# Engineering an antibody Fv against a CZB domain-containing protein

The target was a CZB domain-containing protein from Pseudomonas.

Target sequence: MSTVAEGSASVSALRSFCELAKLDHLIYKFRVYKVLFGVSQERGSDFTDHTHCRLGKWYREGDGALHYAHLAGYKDIDAPHAAVHRCAFDAIDAHASGDTAAMLKAVAEMESASLAVQEGLERVVASGEQSPSLLQRRRESEAQSR

Starting Fv, numbered sequentially along each chain: VH: QVQLQESGPGLVKPSETLSLTCTVSGFGKPGEEWHWVRQAPGKGLEWLGVINNIGETDYNTPFTSRLTISVDTSKNQFSLKLSSVTAADTAVYYCARDRLFVIEHWGQGTLVTVSS VL: EIVLTQSPDFQSVTPKEKVTITCRASQSVAYNLHWYQQKPDQSPKLLIKHAAELVSGIPSRFSGSGSGTDFTLTINSLEAEDAATYYCQQDKEYPYTFGQGTKLEIK

Predicted structure:
Amino acid sequence: MSTVAEGSASVSALRSFCELAKLDHLIYKFRVYKVLFGVSQERGSDFTDHTHCRLGKWYREGDGALHYAHLAGYKDIDAPHAAVHRCAFDAIDAHASGDTAAMLKAVAEMESASLAVQEGLERVVASGEQSPSLLQRRRESEAQSR
Amino acid sequence: QVQLQESGPGLVKPSETLSLTCTVSGFGKPGEEWHWVRQAPGKGLEWLGVINNIGETDYNTPFTSRLTISVDTSKNQFSLKLSSVTAADTAVYYCARDRLFVIEHWGQGTLVTVSS
Amino acid sequence: EIVLTQSPDFQSVTPKEKVTITCRASQSVAYNLHWYQQKPDQSPKLLIKHAAELVSGIPSRFSGSGSGTDFTLTINSLEAEDAATYYCQQDKEYPYTFGQGTKLEIK
Repeated sequence: MSTVAEGSASVSALRSFCELAKLDHLIYKFRVYKVLFGVSQERGSDFTDHTHCRLGKWYREGDGALHYAHLAGYKDIDAPHAAVHRCAFDAIDAHASGDTAAMLKAVAEMESASLAVQEGLERVVASGEQSPSLLQRRRESEAQSR
Repeated sequence: QVQLQESGPGLVKPSETLSLTCTVSGFGKPGEEWHWVRQAPGKGLEWLGVINNIGETDYNTPFTSRLTISVDTSKNQFSLKLSSVTAADTAVYYCARDRLFVIEHWGQGTLVTVSS
Repeated sequence: EIVLTQSPDFQSVTPKEKVTITCRASQSVAYNLHWYQQKPDQSPKLLIKHAAELVSGIPSRFSGSGSGTDFTLTINSLEAEDAATYYCQQDKEYPYTFGQGTKLEIK
């Protein structure tokens, strides 16, 4: 019972984080669009790179790296995640310099990369839901760290 | 700063097993994976395979029948065995570390010559 | 398996010139494309990760661009120390693969 209950709780936590990460990036993109439409005075320096947002910290140092890095889909997240943040900065920079063509290209790439991040997160969650034994590695890792 | 050092015989006879060990300065960060990459003289880089801290591996397709990568975290080592070698296996062998799926840290490489 | 094809194989370049090296993947690798520099008798050195992310400590004259199947490494003002062989590498899927390499020499 405890092993099955721990597996279910771990998958629920993973699903909950996935939805939070998607929401964080939706808000992040909204902040970008506010700048591009002239509604916000934020500058590129007000935006974090991909290593310092909540998903980035979870991925590199947090529960993602500790407990979920072995799941299929996990490795597919970081490169498009970096691209979301880079393209956001490029769009803001192009907007500031008046280069509308570059701005629109950066926005299109940002949205394409954003979709790839969501797809990667969903693959990780699906992998965890289909393979409860993979979640038991969290217990072994925790025991070794004692 | 992570350090990696390859060790093993520099000369191996055809049909025998090439055996190398990589000693690392430490294991323990989440998302670490350990790679072997080789480079034949005058040629490009060829990825051989990878192992994680719990012993799961993936091998390049031509090597799946001959290659074994293993890890011993208590000794801070991972190793390569390549069986049934021929002259085509003569190369500089590198061990390398990735963390979170980007190979960044490399050993200095060791030349292994396959010759009678 | 994903084949990476670099162009050119070899280039002799005058210092201060702009150098462009391309890498074409046989199928999309999204942003999972990295660039390495290797000088004679040395291990590969990571320059660019995730297509365009400059690695800390690498000079700003290096830049990368692209996604999907077409990628470019650019050296904006070549220095003598940049004489080396350059490799692209994908980690979108196993097996990981490298391009065949581009050797740069200084005229």

However plausible, the structures and binding effects described here were computed, not measured.

## Mutant 1

The starting Fv, the first template, received VH N53D and F101W. VH N53 had no stable contact, while F101 lay against target Y74 and K75. Through these changes, predicted affinity fell sharply.

VH D53 formed a salt bridge with target R138, and VH W101 added target Y59 and A69. However, VH P30, R99 and L100 each lost a contact, which may have outweighed the gains.

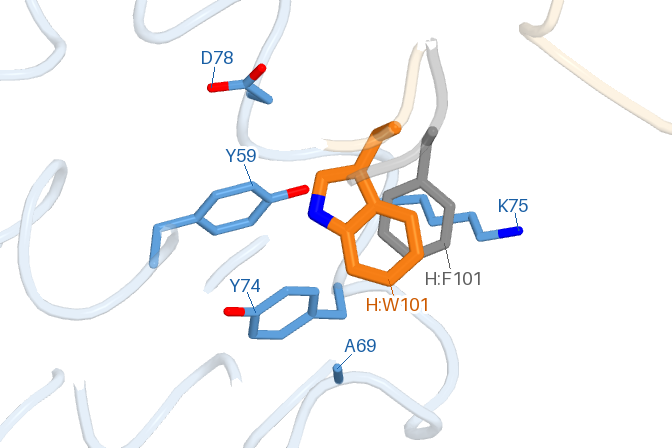
VH F101W (old side chain gray, new orange) beside target Y59, A69, Y74 and K75 (blue). Only one of the repeated predictions is pictured each time, with dashes for its possible hydrogen bonds; some don't hold up in repeat predictions, and the text doesn't count them.

## Mutant 2

The binder was changed by VL Y31W and Y96I. VL Y31 had covered target A79, P80, A83 and A113, and VL Y96 had hydrogen-bonded to target K75. What followed was enhanced predicted binding, and this mutant became the template.

VL W31 kept those contacts and added a hydrogen bond to target E109, whereas VL I96 disengaged. The broad indole ring probably suited this helical surface of small side chains.

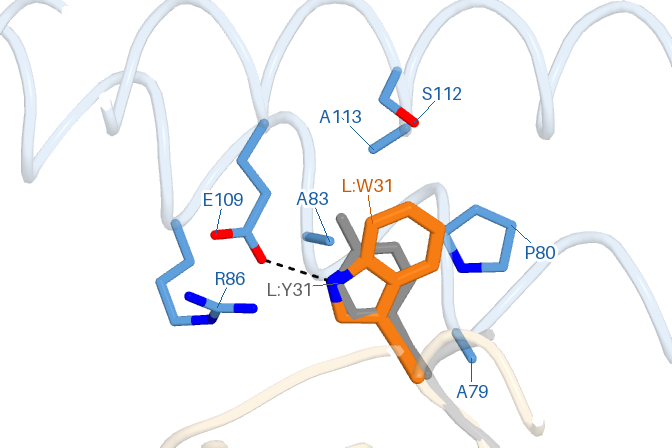
VL Y31W beside target A79, P80, A83, E109 and A113.

## Mutant 3

VH G31L, N53D and I54R replaced residues that only grazed the target, at A65/A69, S145 and R138/S141 respectively. This mutant's modelled engagement intensified, and all three changes were carried forward.

VH L31 rested on target A65 and Y74. VH D53 found no lasting partner, and R54 approached the similarly charged target R137, so leucine's added nonpolar surface seemed the likeliest contributor, though it was not tested alone.

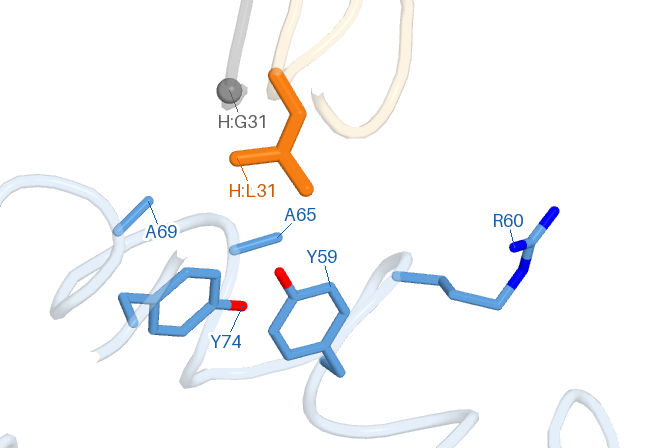
VH G31L beside target A65, A69 and Y74.

## Mutant 4

VH D53N and D58N altered residues without stable contacts, while VL W31Y replaced the ring spanning target A79, P80, A83, E109, S112 and A113. What these changes did to predicted binding was weaken it.

The Fv shifted, and VL Y31 reached only target A79 and P80. Neither asparagine engaged, suggesting that the smaller ring was the main cost.

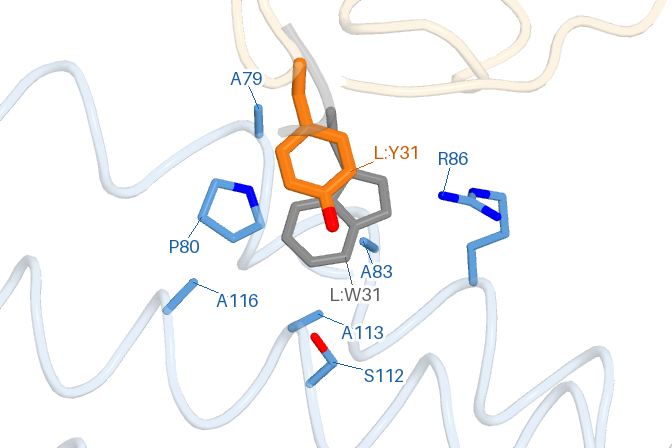
VL W31Y beside target A79, P80, A83 and A113.

## Mutant 5

VH E33G and D53N accompanied VL W31Y. VH E33 had formed a salt bridge with target K75, VH D53 had been unpaired, and VL W31 had hydrogen-bonded to target E109. The computed affinity trailed the template's.

Both interactions disappeared, and a new backbone hydrogen bond between VL D91 and target K75 apparently could not compensate.

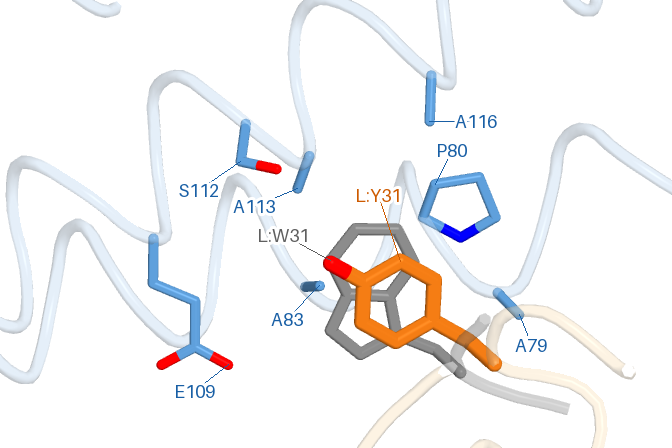
VL W31Y near target A79, P80, A83 and E109.

## Mutant 6

VH F101W was combined with VL D91E and I96Y. Of the old residues, only VH F101 touched the target consistently, at Y59, Y74 and K75. In the model, these changes rendered the binder stickier, making it the new template.

Contacts converged on target K75: VH W101 lay against it, VL Y96 hydrogen-bonded to it, and VL E91 and K92 made backbone hydrogen bonds with it. Surrounding this lysine plausibly explained the gain. VH F101W had also appeared in mutant 1, so its value may have depended on context.

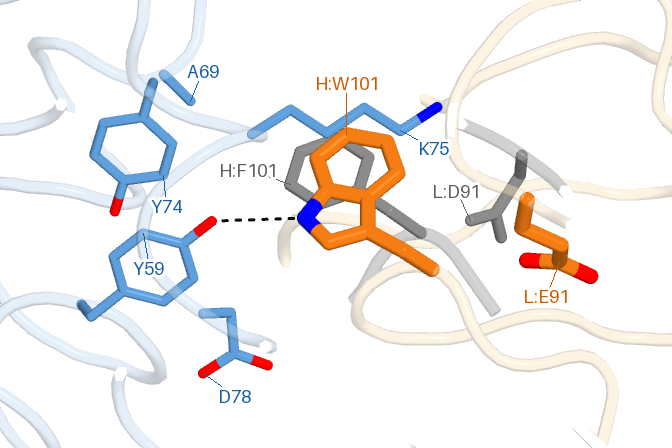
VH F101W and VL D91E beside target Y59, Y74, K75 and D78.

## Mutant 7

VH R99D was paired with VL W31Y. VH R99 had bonded to target E61 and the R60 backbone, despite R60's like charge, while VL W31 had reached target E109 and S112. Through these changes, predicted affinity fell steeply.

VH D99 formed a salt bridge with target R60, but those four earlier contacts vanished. Matching one charge evidently did not repay the losses.

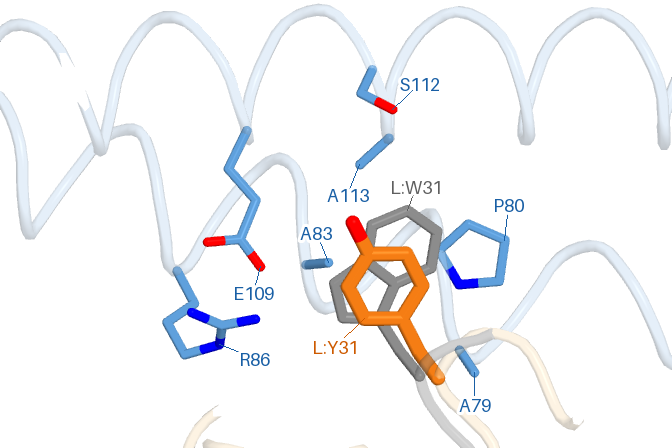
VL W31Y near target P80, E109, S112 and A113.

## Mutant 8

The binder was changed by VL W31Y, E91Y and E93W. VL W31 had covered the target's alanine-rich patch, and VL E91 had made a backbone hydrogen bond with target K75, which VL E93 merely brushed. Severe impairment of modelled binding followed.

VL Y91 added packing against target K75 and VL W93 reached target Q144, but the Fv moved, leaving VL Y31 on only target A79 and P80. The added bulk may have helped displace it.

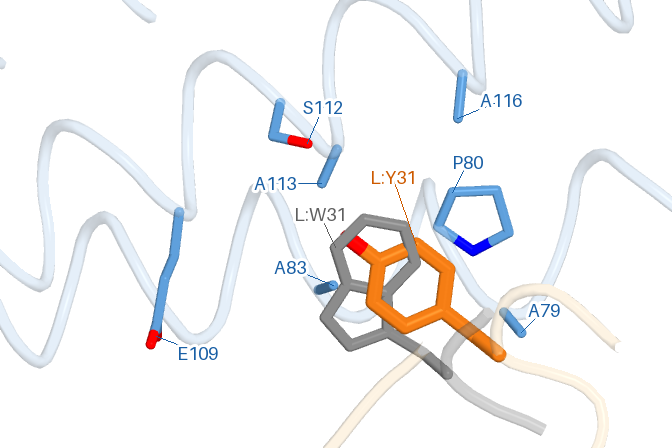
VL W31Y beside target A79, P80, E109 and A113.

## Mutant 9

VH L31V, L100H and W101L replaced residues lying against target A65, Y59/R60 and K75, respectively. This mutant's predicted engagement faded drastically.

No reliable bound arrangement emerged, so contacts could not explain the result. Altering three packing residues together may have removed too much support.

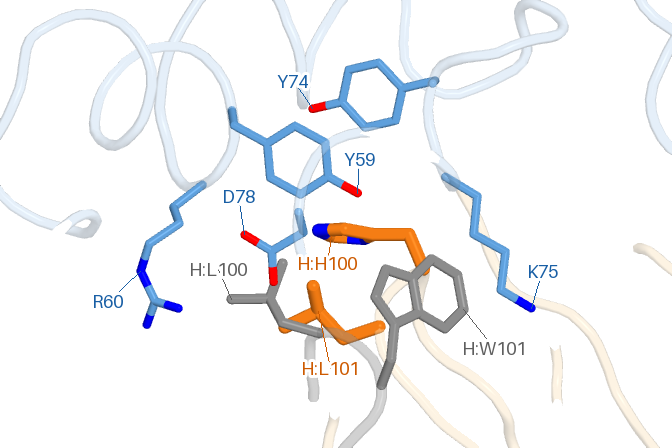
VH W101L and L100H with target Y59, R60, Y74 and K75.

## Mutant 10

VH L31I and W101L altered the side chains touching target A65 and K75. Their effect on computed binding was to weaken it greatly.

Both replacements kept those partners, yet VL W31 lost packing against target E109 and S112, and VL H50 left target A82. A large ring at VH 101 may have helped seat the neighbouring VL loops.

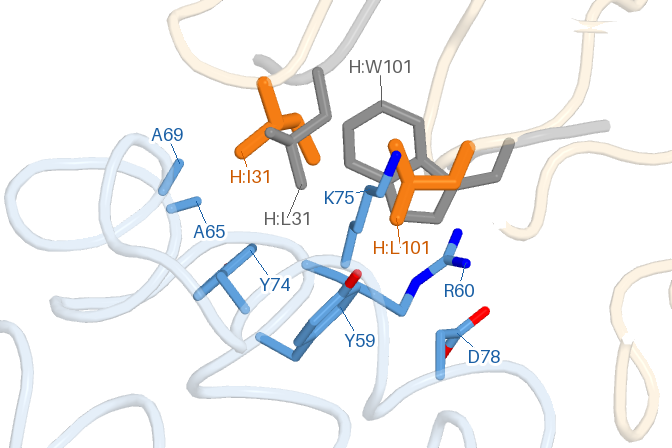
VH L31I and W101L beside target A65, Y74 and K75.

## Mutant 11

VH K29E was combined with L31I. The lysine had formed a salt bridge with target E61, and the leucine had touched target A65. The predicted affinity roughly equalled that of the template, which was retained.

VH E29 lost the bridge, while I31 spread across target A65, A69 and Y74. Either the effects cancelled or both were small. This tolerance pointed to VH W101L as the likelier liability in mutant 10.

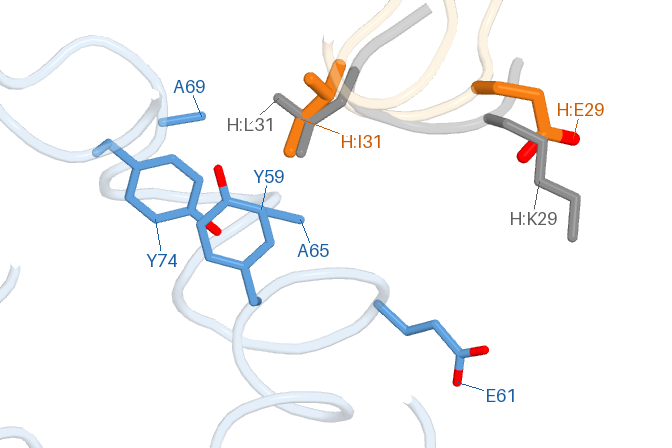
VH L31I and K29E beside target E61, A65, A69 and Y74.

## Mutant 12

VH L31D and R54K replaced residues resting on target A65 and H70, respectively. In the model, they rendered the binder far less sticky.

VH D31 only skimmed the surface, and K54 held no contact. Aspartate, being costly to strip of water, probably suited the largely nonpolar patch poorly, though losing target H70 may also have mattered.

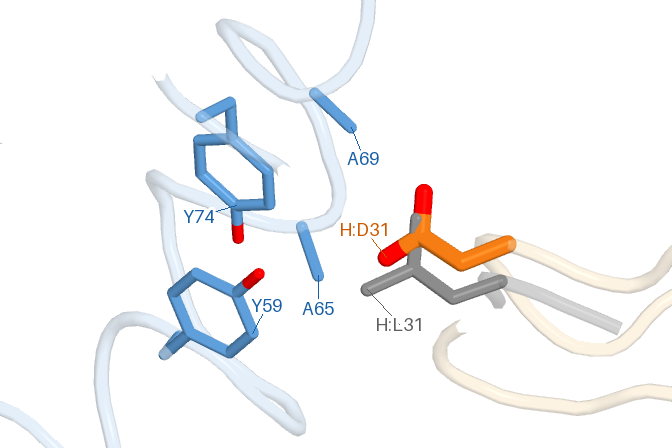
VH L31D beside target Y59, A65, A69 and Y74.

## Mutant 13

VH L100D joined VL W31Y and E53T. The leucine had lain against target Y59 and R60, the tryptophan had covered the alanine-rich patch, and the glutamate had grazed target H50, A82 and R86. Through these changes, expected affinity dropped markedly.

VH D100 gained a salt bridge with target R60 but left Y59. VL Y31 missed target E109 and S112, and VL T53 remained peripheral. Again, charge pairing seemed a poor exchange for packing.

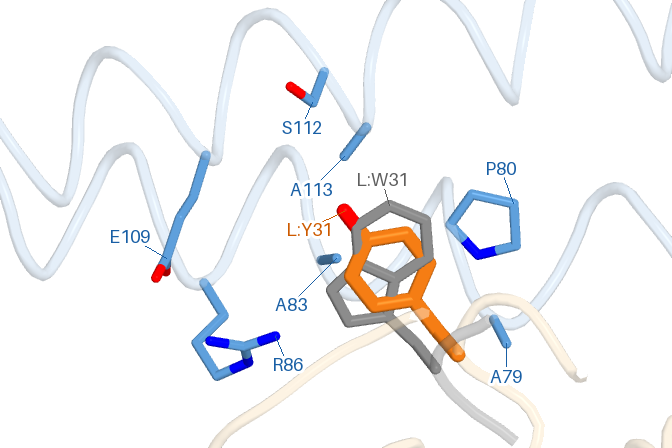
VL W31Y near target A83, E109, S112 and A113.

## Mutant 14

The binder was changed by VH P30D, R99Q and W101Y, at positions contacting target A65, R60/E61 and K75, respectively. What followed was impaired predicted binding.

VH D30 and Y101 kept their partners, but Q99 disengaged. At target K75, VL E91 gained a salt bridge while VL K92 lost its backbone hydrogen bond. Losing the arginine's interactions was a plausible cause, consistent with mutant 7.

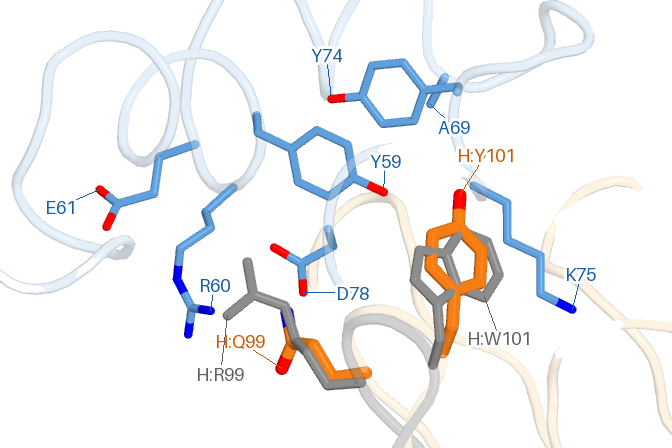
VH W101Y and R99Q beside target R60, E61 and K75.

## Mutant 15

VH R54I and VL W31Y replaced an arginine touching target H70 and the tryptophan bonded to target E109. This mutant's modelled engagement faded.

VH I54 made no lasting contact, and VL Y31 covered only target A79, P80 and A83. The smaller footprint probably outweighed any relief from removing a positive charge near target R138.

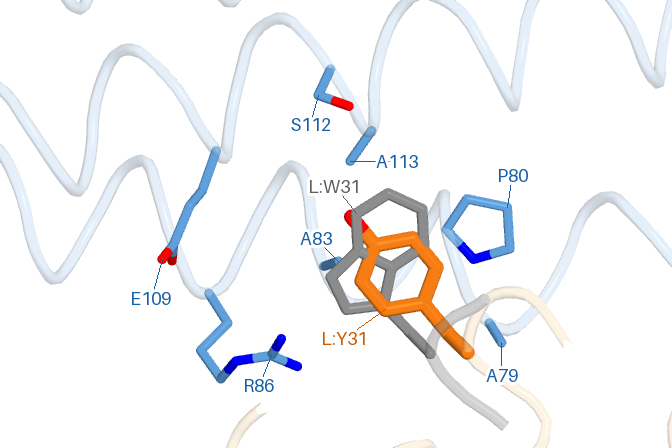
VL W31Y beside target A79, P80, A83 and E109.

## Mutant 16

VH W101F accompanied VL A30G and W31Y. VH W101 had rested on target K75, VL A30 had lacked a partner, and VL W31 had spanned the alanine-rich patch. What the changes did to predicted binding was weaken it severely.

VH F101 touched target Y74 and K75, and VL G30 brushed target D76. VL Y31 retained only target A79 and P80, and VL H50 lost target A79 and A82, suggesting that VL had loosened its hold.

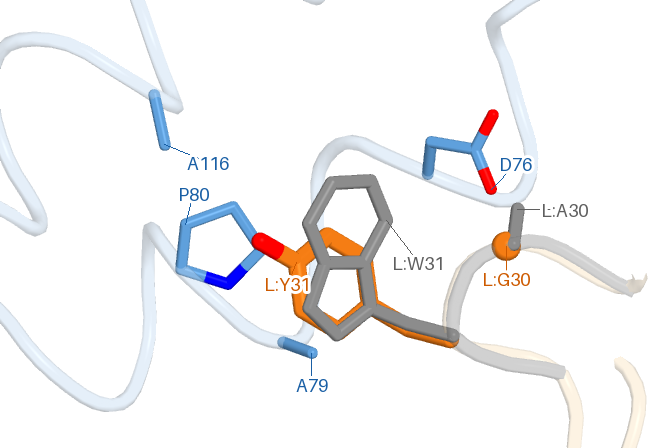
VL W31Y and A30G near target D76, A79, P80 and A116, with the template overlaid on the new pose.

## What the predictions favored

Mutant 6 was the best design overall, with a confidently modelled interface and far better predicted binding than the start. It carried VH G31L, N53D, I54R and F101W with VL Y31W and D91E; VL Y96 had been removed and then restored.

Final Fv: VH: QVQLQESGPGLVKPSETLSLTCTVSGFGKPLEEWHWVRQAPGKGLEWLGVINDRGETDYNTPFTSRLTISVDTSKNQFSLKLSSVTAADTAVYYCARDRLWVIEHWGQGTLVTVSS VL: EIVLTQSPDFQSVTPKEKVTITCRASQSVAWNLHWYQQKPDQSPKLLIKHAAELVSGIPSRFSGSGSGTDFTLTINSLEAEDAATYYCQQEKEYPYTFGQGTKLEIK

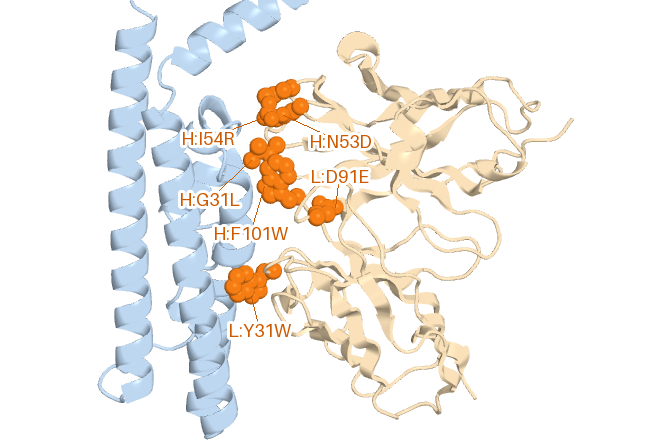
The final complex, with the target pale blue, the Fv pale orange and side chains differing from the start as orange spheres.

Every mutant combined changes, so preferences at single positions remained inferences. The most consistent was tryptophan at VL 31, covering target A79, P80, A83, S112 and A113 while hydrogen-bonding to E109. Every mutant that restored tyrosine there fared worse.

Around target K75, the predictions favored a large aromatic at VH 101 together with hydrogen bonds from VL E91, K92 and Y96. They also favored leucine or isoleucine at VH 31 against target A65, leucine at VH 100 against target Y59 and R60, and arginine at VH 99 to reach target E61 and the R60 backbone. Arginine at VH 54, against target H70, possibly helped.

The predictions argued against shrinking the two tryptophans, placing aspartate at the nonpolar positions VH 31 and 100, and trading established contacts for a salt bridge with target R60.